The target is an HxlR family transcriptional regulator from Actinomycetes.

Target sequence: MSPVIQVPVTRADRDTCDVSGVLSRVGEKWSVLILALLAERPYGFNELDRAVEGLSRRILTRTLRLLEADGLIEREVTETPARVEYRITGLGRSLLPLVLAIGRWAVEHAGEIAAAQARFTDAGRASHEG

Starting nanobody, numbered sequentially along the chain: EVQLVESGGGLVQPGGSLRLSCAASGRTFSIKSMAWFRQAPGQEREFVAGINLKSGDILYADSVRGRFTNSRDNSKNTLYLQMNSLRAEDTAVYYCAAGFLSFRRPLRREELYSYWGQGTLVTVSS

Modelled complex:
């Protein structure tokens, strides 16, 4: 199921529903990986850091803040024992299949995309050398 | 496109063994994990075993640990499931699944796998 995006977008549409922020999450590699992990179970910060190769703690912190701000995950604090966990929300779980579908599309068209990128780079190199 | 084809299902007596195969074809370089799921009549599909294709790390469902062995042949893009000491409750359609997300250990949730085979039936009955 795909969302219906109306054109033109009015000021009132933007004020009541800010889809641009959510669409940014769809395109972020780290957001997708974190949402996928949290769909399985809650995780602490250090567990997330260890689960994803190449993810710096700075980027993880930023990603978690953005996802929490958009209501896609929530931060839980327990006191006995003291710990902090992150978990996916119902909203986040509803978004996950859509971002995975986009990922699948990218994989299925990877060769065509790579060829286009190579042509663009070659054209740019030739112009620069000229 | 990634295509998965399972084989090796059949009828076996309790305590017997079967080996399932899943051959992956197409753009297999994009696959980062593979797993077996199964679905018994009237039940939801459940995770059986998974493998991370880069690290080789394997995860088993508790119900099959010690009886099933997940393995692969990288040269043929084939995932195997050796099933020993089979029980009546192992009767199900077994599905091969593959995903493009890369994590240290395989994930257990079916929605995280993007490619699926059509399934192979395993019946354990005396």
């Amino acid at each position: 199921m795909s969302p219906v995006i109306q054109v033109p977008v009015t000021r009132a549409d933007r004020d009541t529903c800010d889809v641009s922020g959510v669409l940014s999450r769809v395109g972020e590699k780290w957001s997708v990986l974190i949402l996928a992990l949290l769909a399985e179970r809650p995780y602490g910060f250090n567990e997330l850091d260890r689960a994803v190769e190449g993810l710096s703690r700075r980027i993880l912190t930023r990603t978690l803040r953005l996802l929490e701000a958009d209501g896609l995950i929530e931060r839980e604090v327990t006191e006995t024992p003291a710990r902090v966990e992150y978990r996916i929300t119902g909203l986040g779980r509803s978004l996950l299949p859509l971002v995975l579908a986009i990922g699948r599309w990218a994989v299925e068209h990877a060769g065509e995309i790579a060829a286009a990128q190579a042509r663009f780079t070659d054209a740019g190199r030739a112009s620069h050398e000229g | 496109e990634v295509q998965l084809v399972e084989s090796g299902g059949g009828l076996v007596q309790p305590g017997g063994s079967l080996r399932l195969s899943c051959a992956a074809s197409g753009r297999t370089f994009s696959i980062k994990s593979m797993a077996w799921f199964r679905q018994a009549p009237g039940q939801e599909r459940e995770f059986v075993a998974g493998i991370n294709l880069k690290s080789g790390d394997i995860l088993y469902a508790d119900s099959v640990r010690g009886r099933f062995t997940n393995s692969r042949d990288n040269s043929k893009n084939t995932l195997y499931l050796q099933m020993n000491s089979l029980r009546a409750e192992d009767t199900a359609v077994y599905y091969c699944a593959a995903g493009f997300l890369s994590f240290r250990r395989p994930l257990r949730r079916e929605e995280l796998y993007s490619y699926w085979g059509q399934g192979t039936l395993v019946t354990v009955s005396s």

None of these binders has been made or assayed, and all structures and binding effects are computed predictions.

## Variant 1

The binder receives proline in place of Phe103, alanine in place of Leu107 and phenylalanine in place of Tyr115, all in its CDR3 loop. Phe103 originally lies against target Leu33, Ala36, Leu37 and Val52, Leu107 against target Glu40, and Tyr115 against target Arg104.

The sequence containing these replacements is predicted to bind about as tightly as the starting nanobody, which remains the parent sequence. Pro103 keeps only target Leu33 and Leu37, and Ala107 scarcely reaches the target, while Phe115 adds target Val107 and Glu108. Losses and gains may cancel.

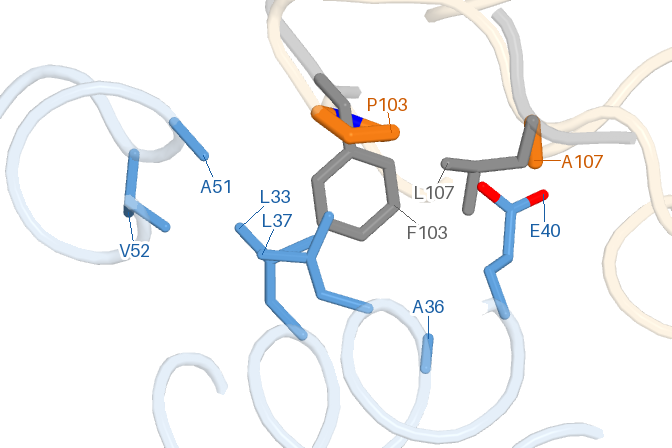
Proline in place of Phe103 and alanine in place of Leu107, with old side chains gray, new ones orange and target residues, including Leu33, Leu37 and Glu40, blue. These views use one predicted model apiece and draw its polar contacts as dashes; a bond that most other predictions lack is treated as absent in the text.

## Variant 2

This variant has tyrosine in place of Arg108, isoleucine in place of Glu111 and phenylalanine in place of Tyr115. In the parent sequence, Arg108 forms a salt bridge with target Glu40, Glu111 grazes target Arg93 and Leu100, and Tyr115 contacts target Arg104.

Together the replacements strengthen predicted binding, and the variant becomes the parent sequence. Tyr108 hydrogen-bonds with target Glu40, Ile111 rests on target Pro97, and Phe115 spans target Arg104, Val107 and Glu108. More nonpolar contact along this helical surface is a likely reason, although no single replacement is isolated.

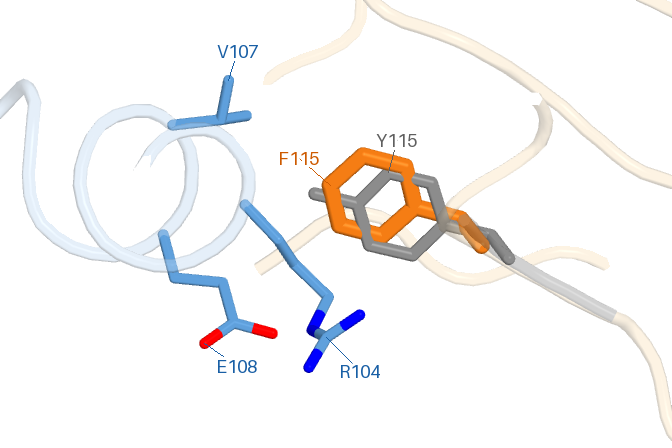
Phenylalanine in place of Tyr115, beside target Arg104, Val107 and Glu108.

## Variant 3

Two starting residues return: arginine in place of Tyr108, which hydrogen-bonds with target Glu40, and tyrosine in place of Phe115, which covers target Arg104, Val107 and Glu108.

Following these replacements, the binder is predicted to bind more weakly, and the parent sequence stays. Arg108 touches target Glu40 without recovering its salt bridge, and Tyr115 retains only target Val107. The added hydroxyl may make the ring harder to seat, though position 108 could also contribute.

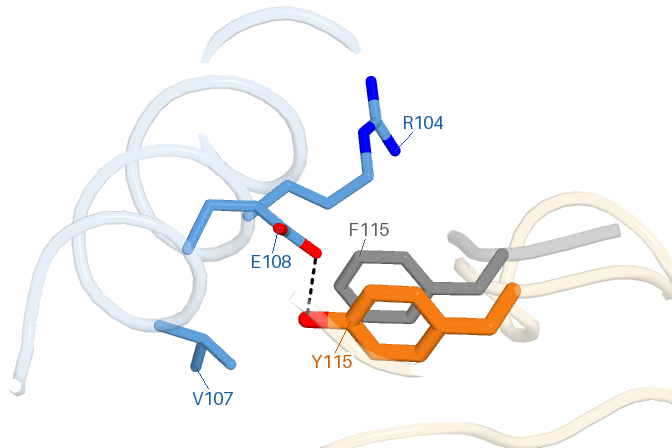
Tyrosine in place of Phe115, beside target Arg104, Val107 and Glu108.

## Variant 4

The replacements are aspartate in place of Ser102, valine in place of Phe103 and arginine in place of Tyr108. Beforehand, Ser102 brushes target Leu33, Phe103 covers target Leu33, Ala36, Leu37 and Val52, and Tyr108 engages target Glu40.

This combination is expected to strengthen the complex, and all three replacements enter the parent sequence. Asp102 stays marginal, Val103 touches only target Leu33 and Leu37, and Arg108 keeps just a hydrogen bond from its backbone to target Glu40. These reduced contacts do not explain the gain.

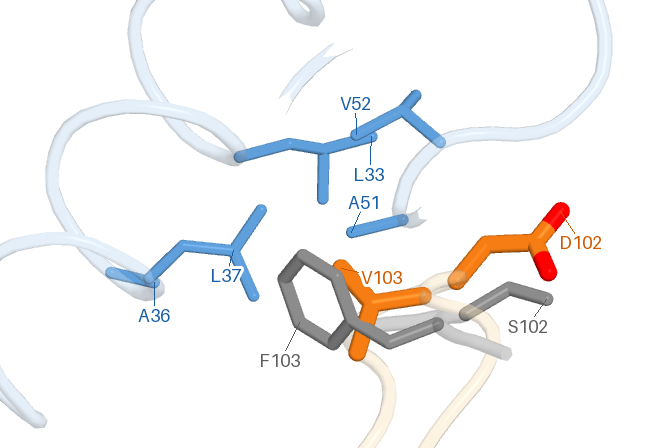
Valine in place of Phe103 and aspartate in place of Ser102, near target Leu33, Ala36, Leu37 and Val52.

## Variant 5

The binder takes phenylalanine in place of Leu101, leucine in place of Ile111 and glutamate in place of Leu112. The outgoing Leu101 bridges target Leu33 and Leu100, Ile111 meets target Pro97, and Leu112 lies against target Ala36 and Glu40.

If these replacements are made, the parent sequence is predicted to be the far better binder, so it is kept. The variant cannot be placed reliably on the target. Plausibly, Glu112 is repelled by target Glu40, or the ring at binder position 101 fits poorly between the leucines.

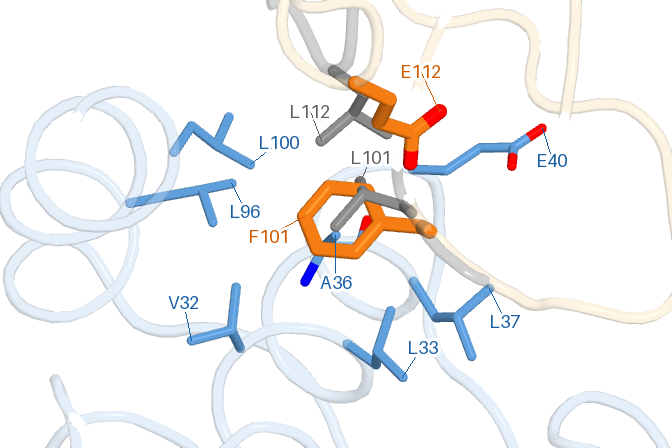
Phenylalanine in place of Leu101 and glutamate in place of Leu112, with target Leu33, Ala36, Glu40 and Leu100.

## Variant 6

Threonine stands in place of Ser30, a CDR1 residue touching target Val107, and glutamate in place of Leu101, which contacts target Leu33 and Leu100.

The sequence containing both is predicted to bind far more loosely and is set aside. No dependable bound arrangement emerges. The cost of burying a carboxylate between two leucines is the likelier cause, although Thr30 is not examined alone.

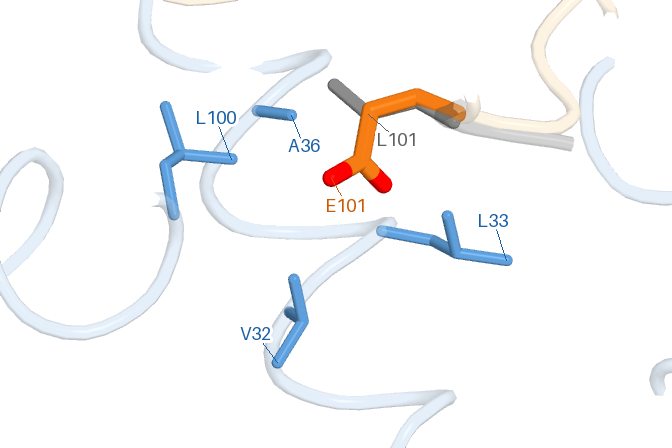
Glutamate in place of Leu101, laid onto the parent sequence's pose beside target Val32, Leu33, Ala36 and Leu100.

## Variant 7

This variant carries threonine in place of Phe100, histidine in place of Arg108 and methionine in place of Phe115. In the parent sequence, Phe100 covers target Leu100, Gly103, Arg104 and Val107, and Phe115 shares the last two. The binder's Arg108 backbone bonds to target Glu40.

These replacements greatly weaken predicted binding and are not carried forward. The binder's position becomes uncertain. Because target Gly103 has no side chain, it probably leaves a flat patch suited to an aromatic ring, which threonine could not cover.

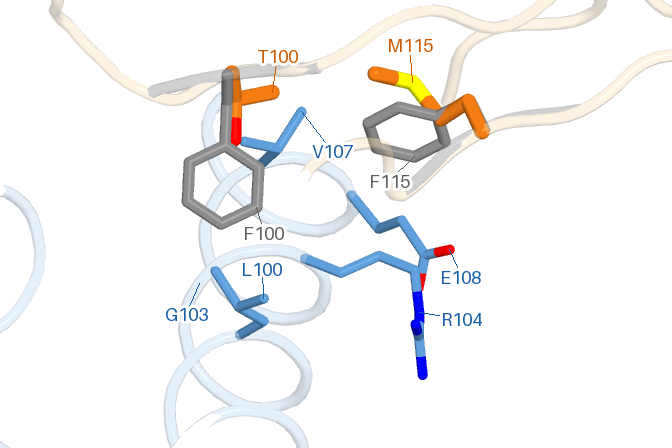
Threonine in place of Phe100 and methionine in place of Phe115, laid onto the parent sequence's pose near target Gly103, Arg104 and Val107.

## Variant 8

The binder receives leucine in place of Val103, serine in place of Arg104 and histidine in place of Phe115. Val103 contacts target Leu33 and Leu37, and Phe115 contacts target Arg104 and Val107. The binder's own Arg104 hydrogen-bonds to the target backbone at Arg50 and Ala51 and leans on target Ala51 and Glu53.

Following these replacements, modelled binding is much weaker, and the parent sequence stands. Leu103 keeps both leucine contacts, Ser104 keeps hydrogen bonds but loses the packing, and His115 only skims target Glu108. Lost packing at binder positions 104 and 115 may account for the decline.

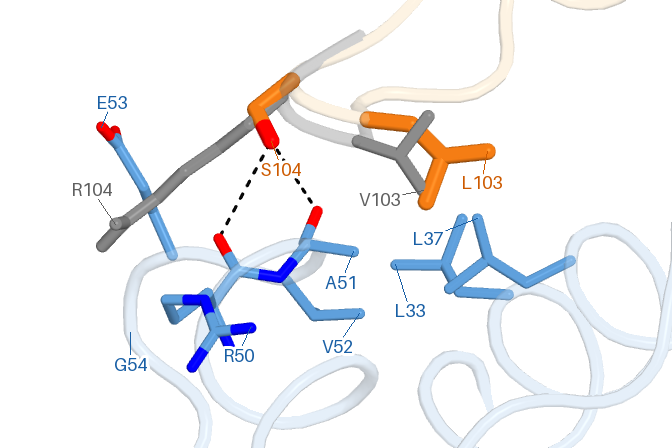
Serine in place of binder Arg104 and leucine in place of Val103, with target Leu33, Leu37, Arg50, Ala51 and Glu53.

## Variant 9

In the binder, isoleucine appears in place of Arg104, leucine in place of Pro106 and phenylalanine in place of Ser114. The arginine engages target Arg50, Ala51 and Glu53, the proline grazes target Glu40, and the serine touches target Arg104.

The set is expected to weaken the complex greatly and is dropped. Its modelled placement is too uncertain to assign contacts. Losing proline may loosen the loop, and a ring at binder position 114 may crowd the target helix.

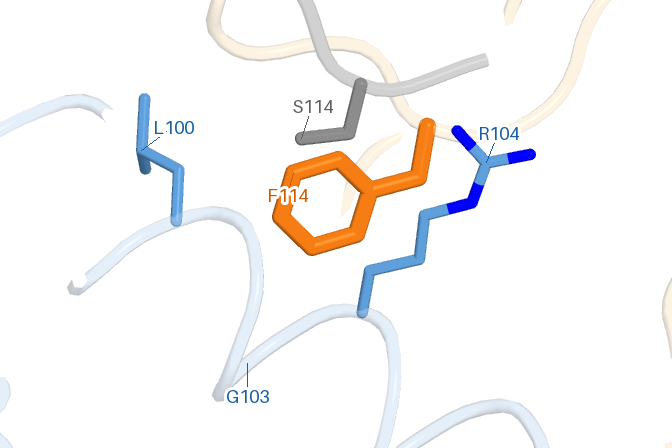
Phenylalanine in place of Ser114, with target Leu100, Gly103 and Arg104.

## Variant 10

The replacements are aspartate in place of Arg105, serine in place of Leu107 and phenylalanine in place of Leu112. Binder Arg105 sits near the similarly charged target Arg41. Both leucines contact target Glu40, and Leu112 also meets target Ala36.

With these changes made, the parent sequence remains much the better predicted binder and is retained. Asp105 has no stable partner, Ser107 hydrogen-bonds to target Glu40, and Phe112 keeps only target Ala36. Binder Arg109 also loses the bond from its backbone to target Glu40. A poorer fit around that glutamate may outweigh any relief of charge repulsion.

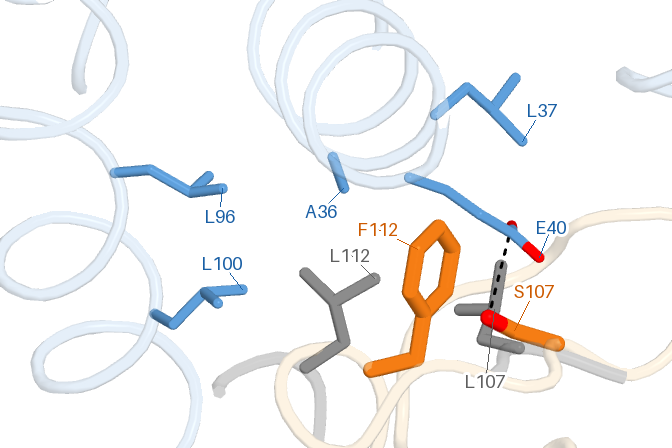
Phenylalanine in place of Leu112 and serine in place of Leu107, near target Ala36, Leu37 and Glu40.

## Variant 11

This variant has arginine in place of Lys54 in CDR2, tyrosine in place of Arg109 and phenylalanine in place of Leu112. Lys54 forms a salt bridge with target Glu53, Arg109 bonds with target Ala39 and Glu40 near target Arg93, and Leu112 contacts target Ala36 and Glu40.

The resulting sequence binds with roughly unchanged predicted tightness and is not adopted. Arg54 preserves the salt bridge, Tyr109 holds target Glu40, and Phe112 adds target Leu96 and Leu100. These gains may be offset by the lost contact with target Ala39 and by binder Phe115 leaving target Arg104.

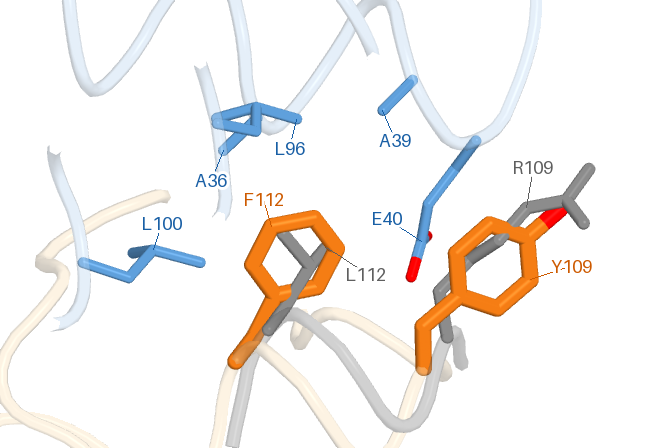
Phenylalanine in place of Leu112 and tyrosine in place of Arg109, with target Ala36, Glu40, Leu96 and Leu100.

## Variant 12

The binder takes isoleucine in place of Arg105, which lies near target Arg41, and tyrosine in place of Ser114, which touches target Arg104.

The pair sharply weakens computed binding, leaving the parent sequence unchanged. Ile105 reaches target Leu37, and Tyr114 contacts target Leu100 and Arg104. However, binder Ser30, Phe100 and Phe115 lose target Val107, Leu100 and Arg104, respectively. The bulky tyrosine appears to displace its neighbors, consistent with the result for phenylalanine here in variant 9.

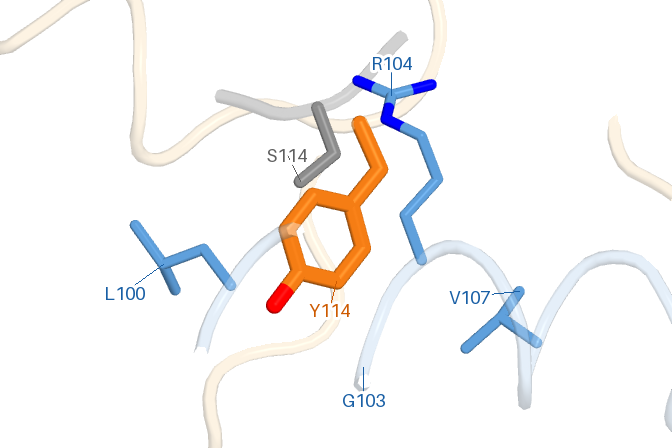
Tyrosine in place of Ser114, beside target Leu100, Gly103, Arg104 and Val107.

## Variant 13

Asparagine stands in place of Leu101, which bridges target Leu33 and Leu100, and glutamine in place of Arg108, whose backbone bonds to target Glu40.

Following these replacements, the binder is predicted to bind far more weakly, and neither is kept. No bound geometry can be trusted. Since glutamine could supply the same backbone bond, the polar asparagine at a hydrophobic site is the more probable cause.

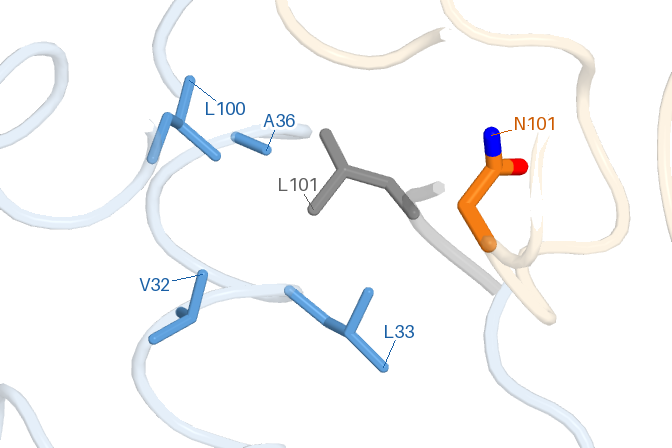
Asparagine in place of Leu101, with target Val32, Leu33, Ala36 and Leu100.

## Variant 14

The binder receives arginine in place of Asn52 and glycine in place of Arg109. Asn52, in CDR2, has no consistent target contact, while Arg109 engages target Ala39 and Glu40 close to target Arg93.

The pair is expected to strengthen the complex, and this variant becomes the parent sequence. Arg52 joins binder Lys54 in forming a salt bridge with target Glu53. Gly109 keeps the bond from its backbone to target Glu40 without placing a positive charge near target Arg93. Better charge matching at either site could explain the gain.

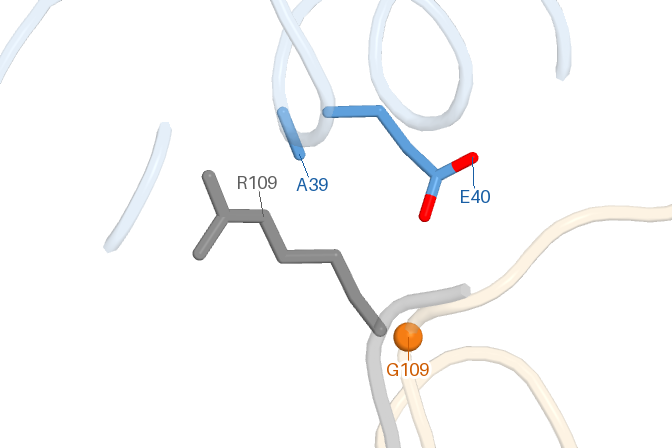
Glycine in place of Arg109, beside target Ala39 and Glu40.

## Variant 15

The replacements are tryptophan in place of Phe100, serine in place of Asp102 and phenylalanine in place of Val103. Phe100 now covers target Leu100, Gly103 and Val107, Asp102 brushes target Leu33, and Val103 meets target Leu37.

If all three go ahead, predicted binding falls far below that of the parent sequence, which is therefore kept. Trp100 and Ser102 have the same partners as their predecessors, and Phe103 adds target Leu33. The contacts do not explain the loss, although two enlarged side chains might strain the loop.

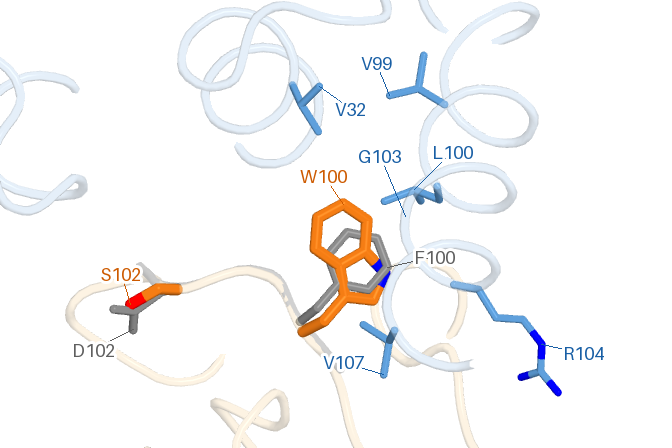
Tryptophan in place of Phe100 and serine in place of Asp102, near target Val32, Leu100, Gly103 and Val107.

## Variant 16

This variant has serine in place of Arg52, which pairs with target Glu53, and glycine in place of Leu107, which rests on target Glu40.

The sequence containing both is predicted to bind much more loosely and is not retained. Ser52 loses the salt bridge, and Gly107 hardly reaches target Glu40. Either loss may matter, as may the added loop flexibility of glycine.

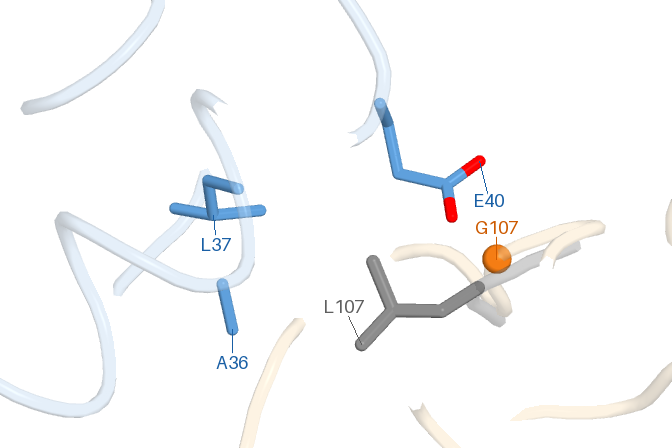
Glycine in place of Leu107, beside target Ala36, Leu37 and Glu40.

## What the predictions favor

The best design overall is variant 14, with a confidently modelled interface and far better predicted binding than the start. Its new residues are Arg52, Asp102, Val103, Gly109, Ile111 and Phe115.

Final sequence: EVQLVESGGGLVQPGGSLRLSCAASGRTFSIKSMAWFRQAPGQEREFVAGIRLKSGDILYADSVRGRFTNSRDNSKNTLYLQMNSLRAEDTAVYYCAAGFLDVRRPLRGEILYSFWGQGTLVTVSS

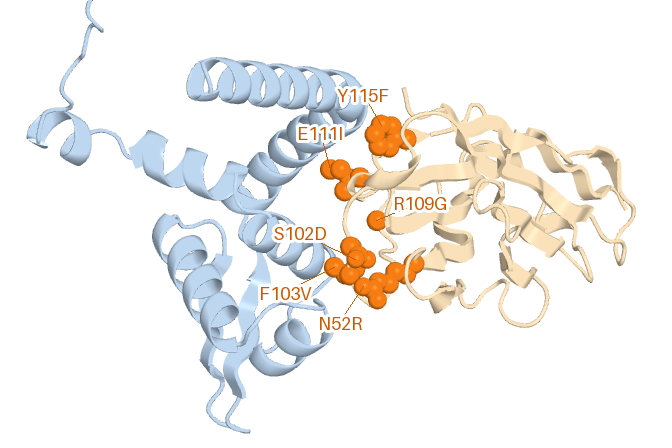
The whole final complex, with the target pale blue, the binder pale orange and side chains that differ from the start as orange spheres.

Because replacements come in groups, preferences at single positions are inferences. The predictions favor a nonpolar CDR3 face against the target helices: Phe100 over target Gly103, Leu101 between target Leu33 and Leu100, a compact Val103 on target Leu37, Ile111 on target Pro97, and Phe115 across target Arg104, Val107 and Glu108.

Around this core, they favor positive side chains at binder positions 52 and 54 for target Glu53, and binder Arg104 along the backbone of target Arg50 and Ala51. Target Glu40 is held by binder Leu107 and Leu112 and by backbone bonds from positions 108 and 109, where side chains can vary.

The predictions disfavor variants with polar or aromatic residues at binder position 101, threonine or tryptophan at 100, large rings at 114 or glutamate at 112, as well as those that give up Phe115.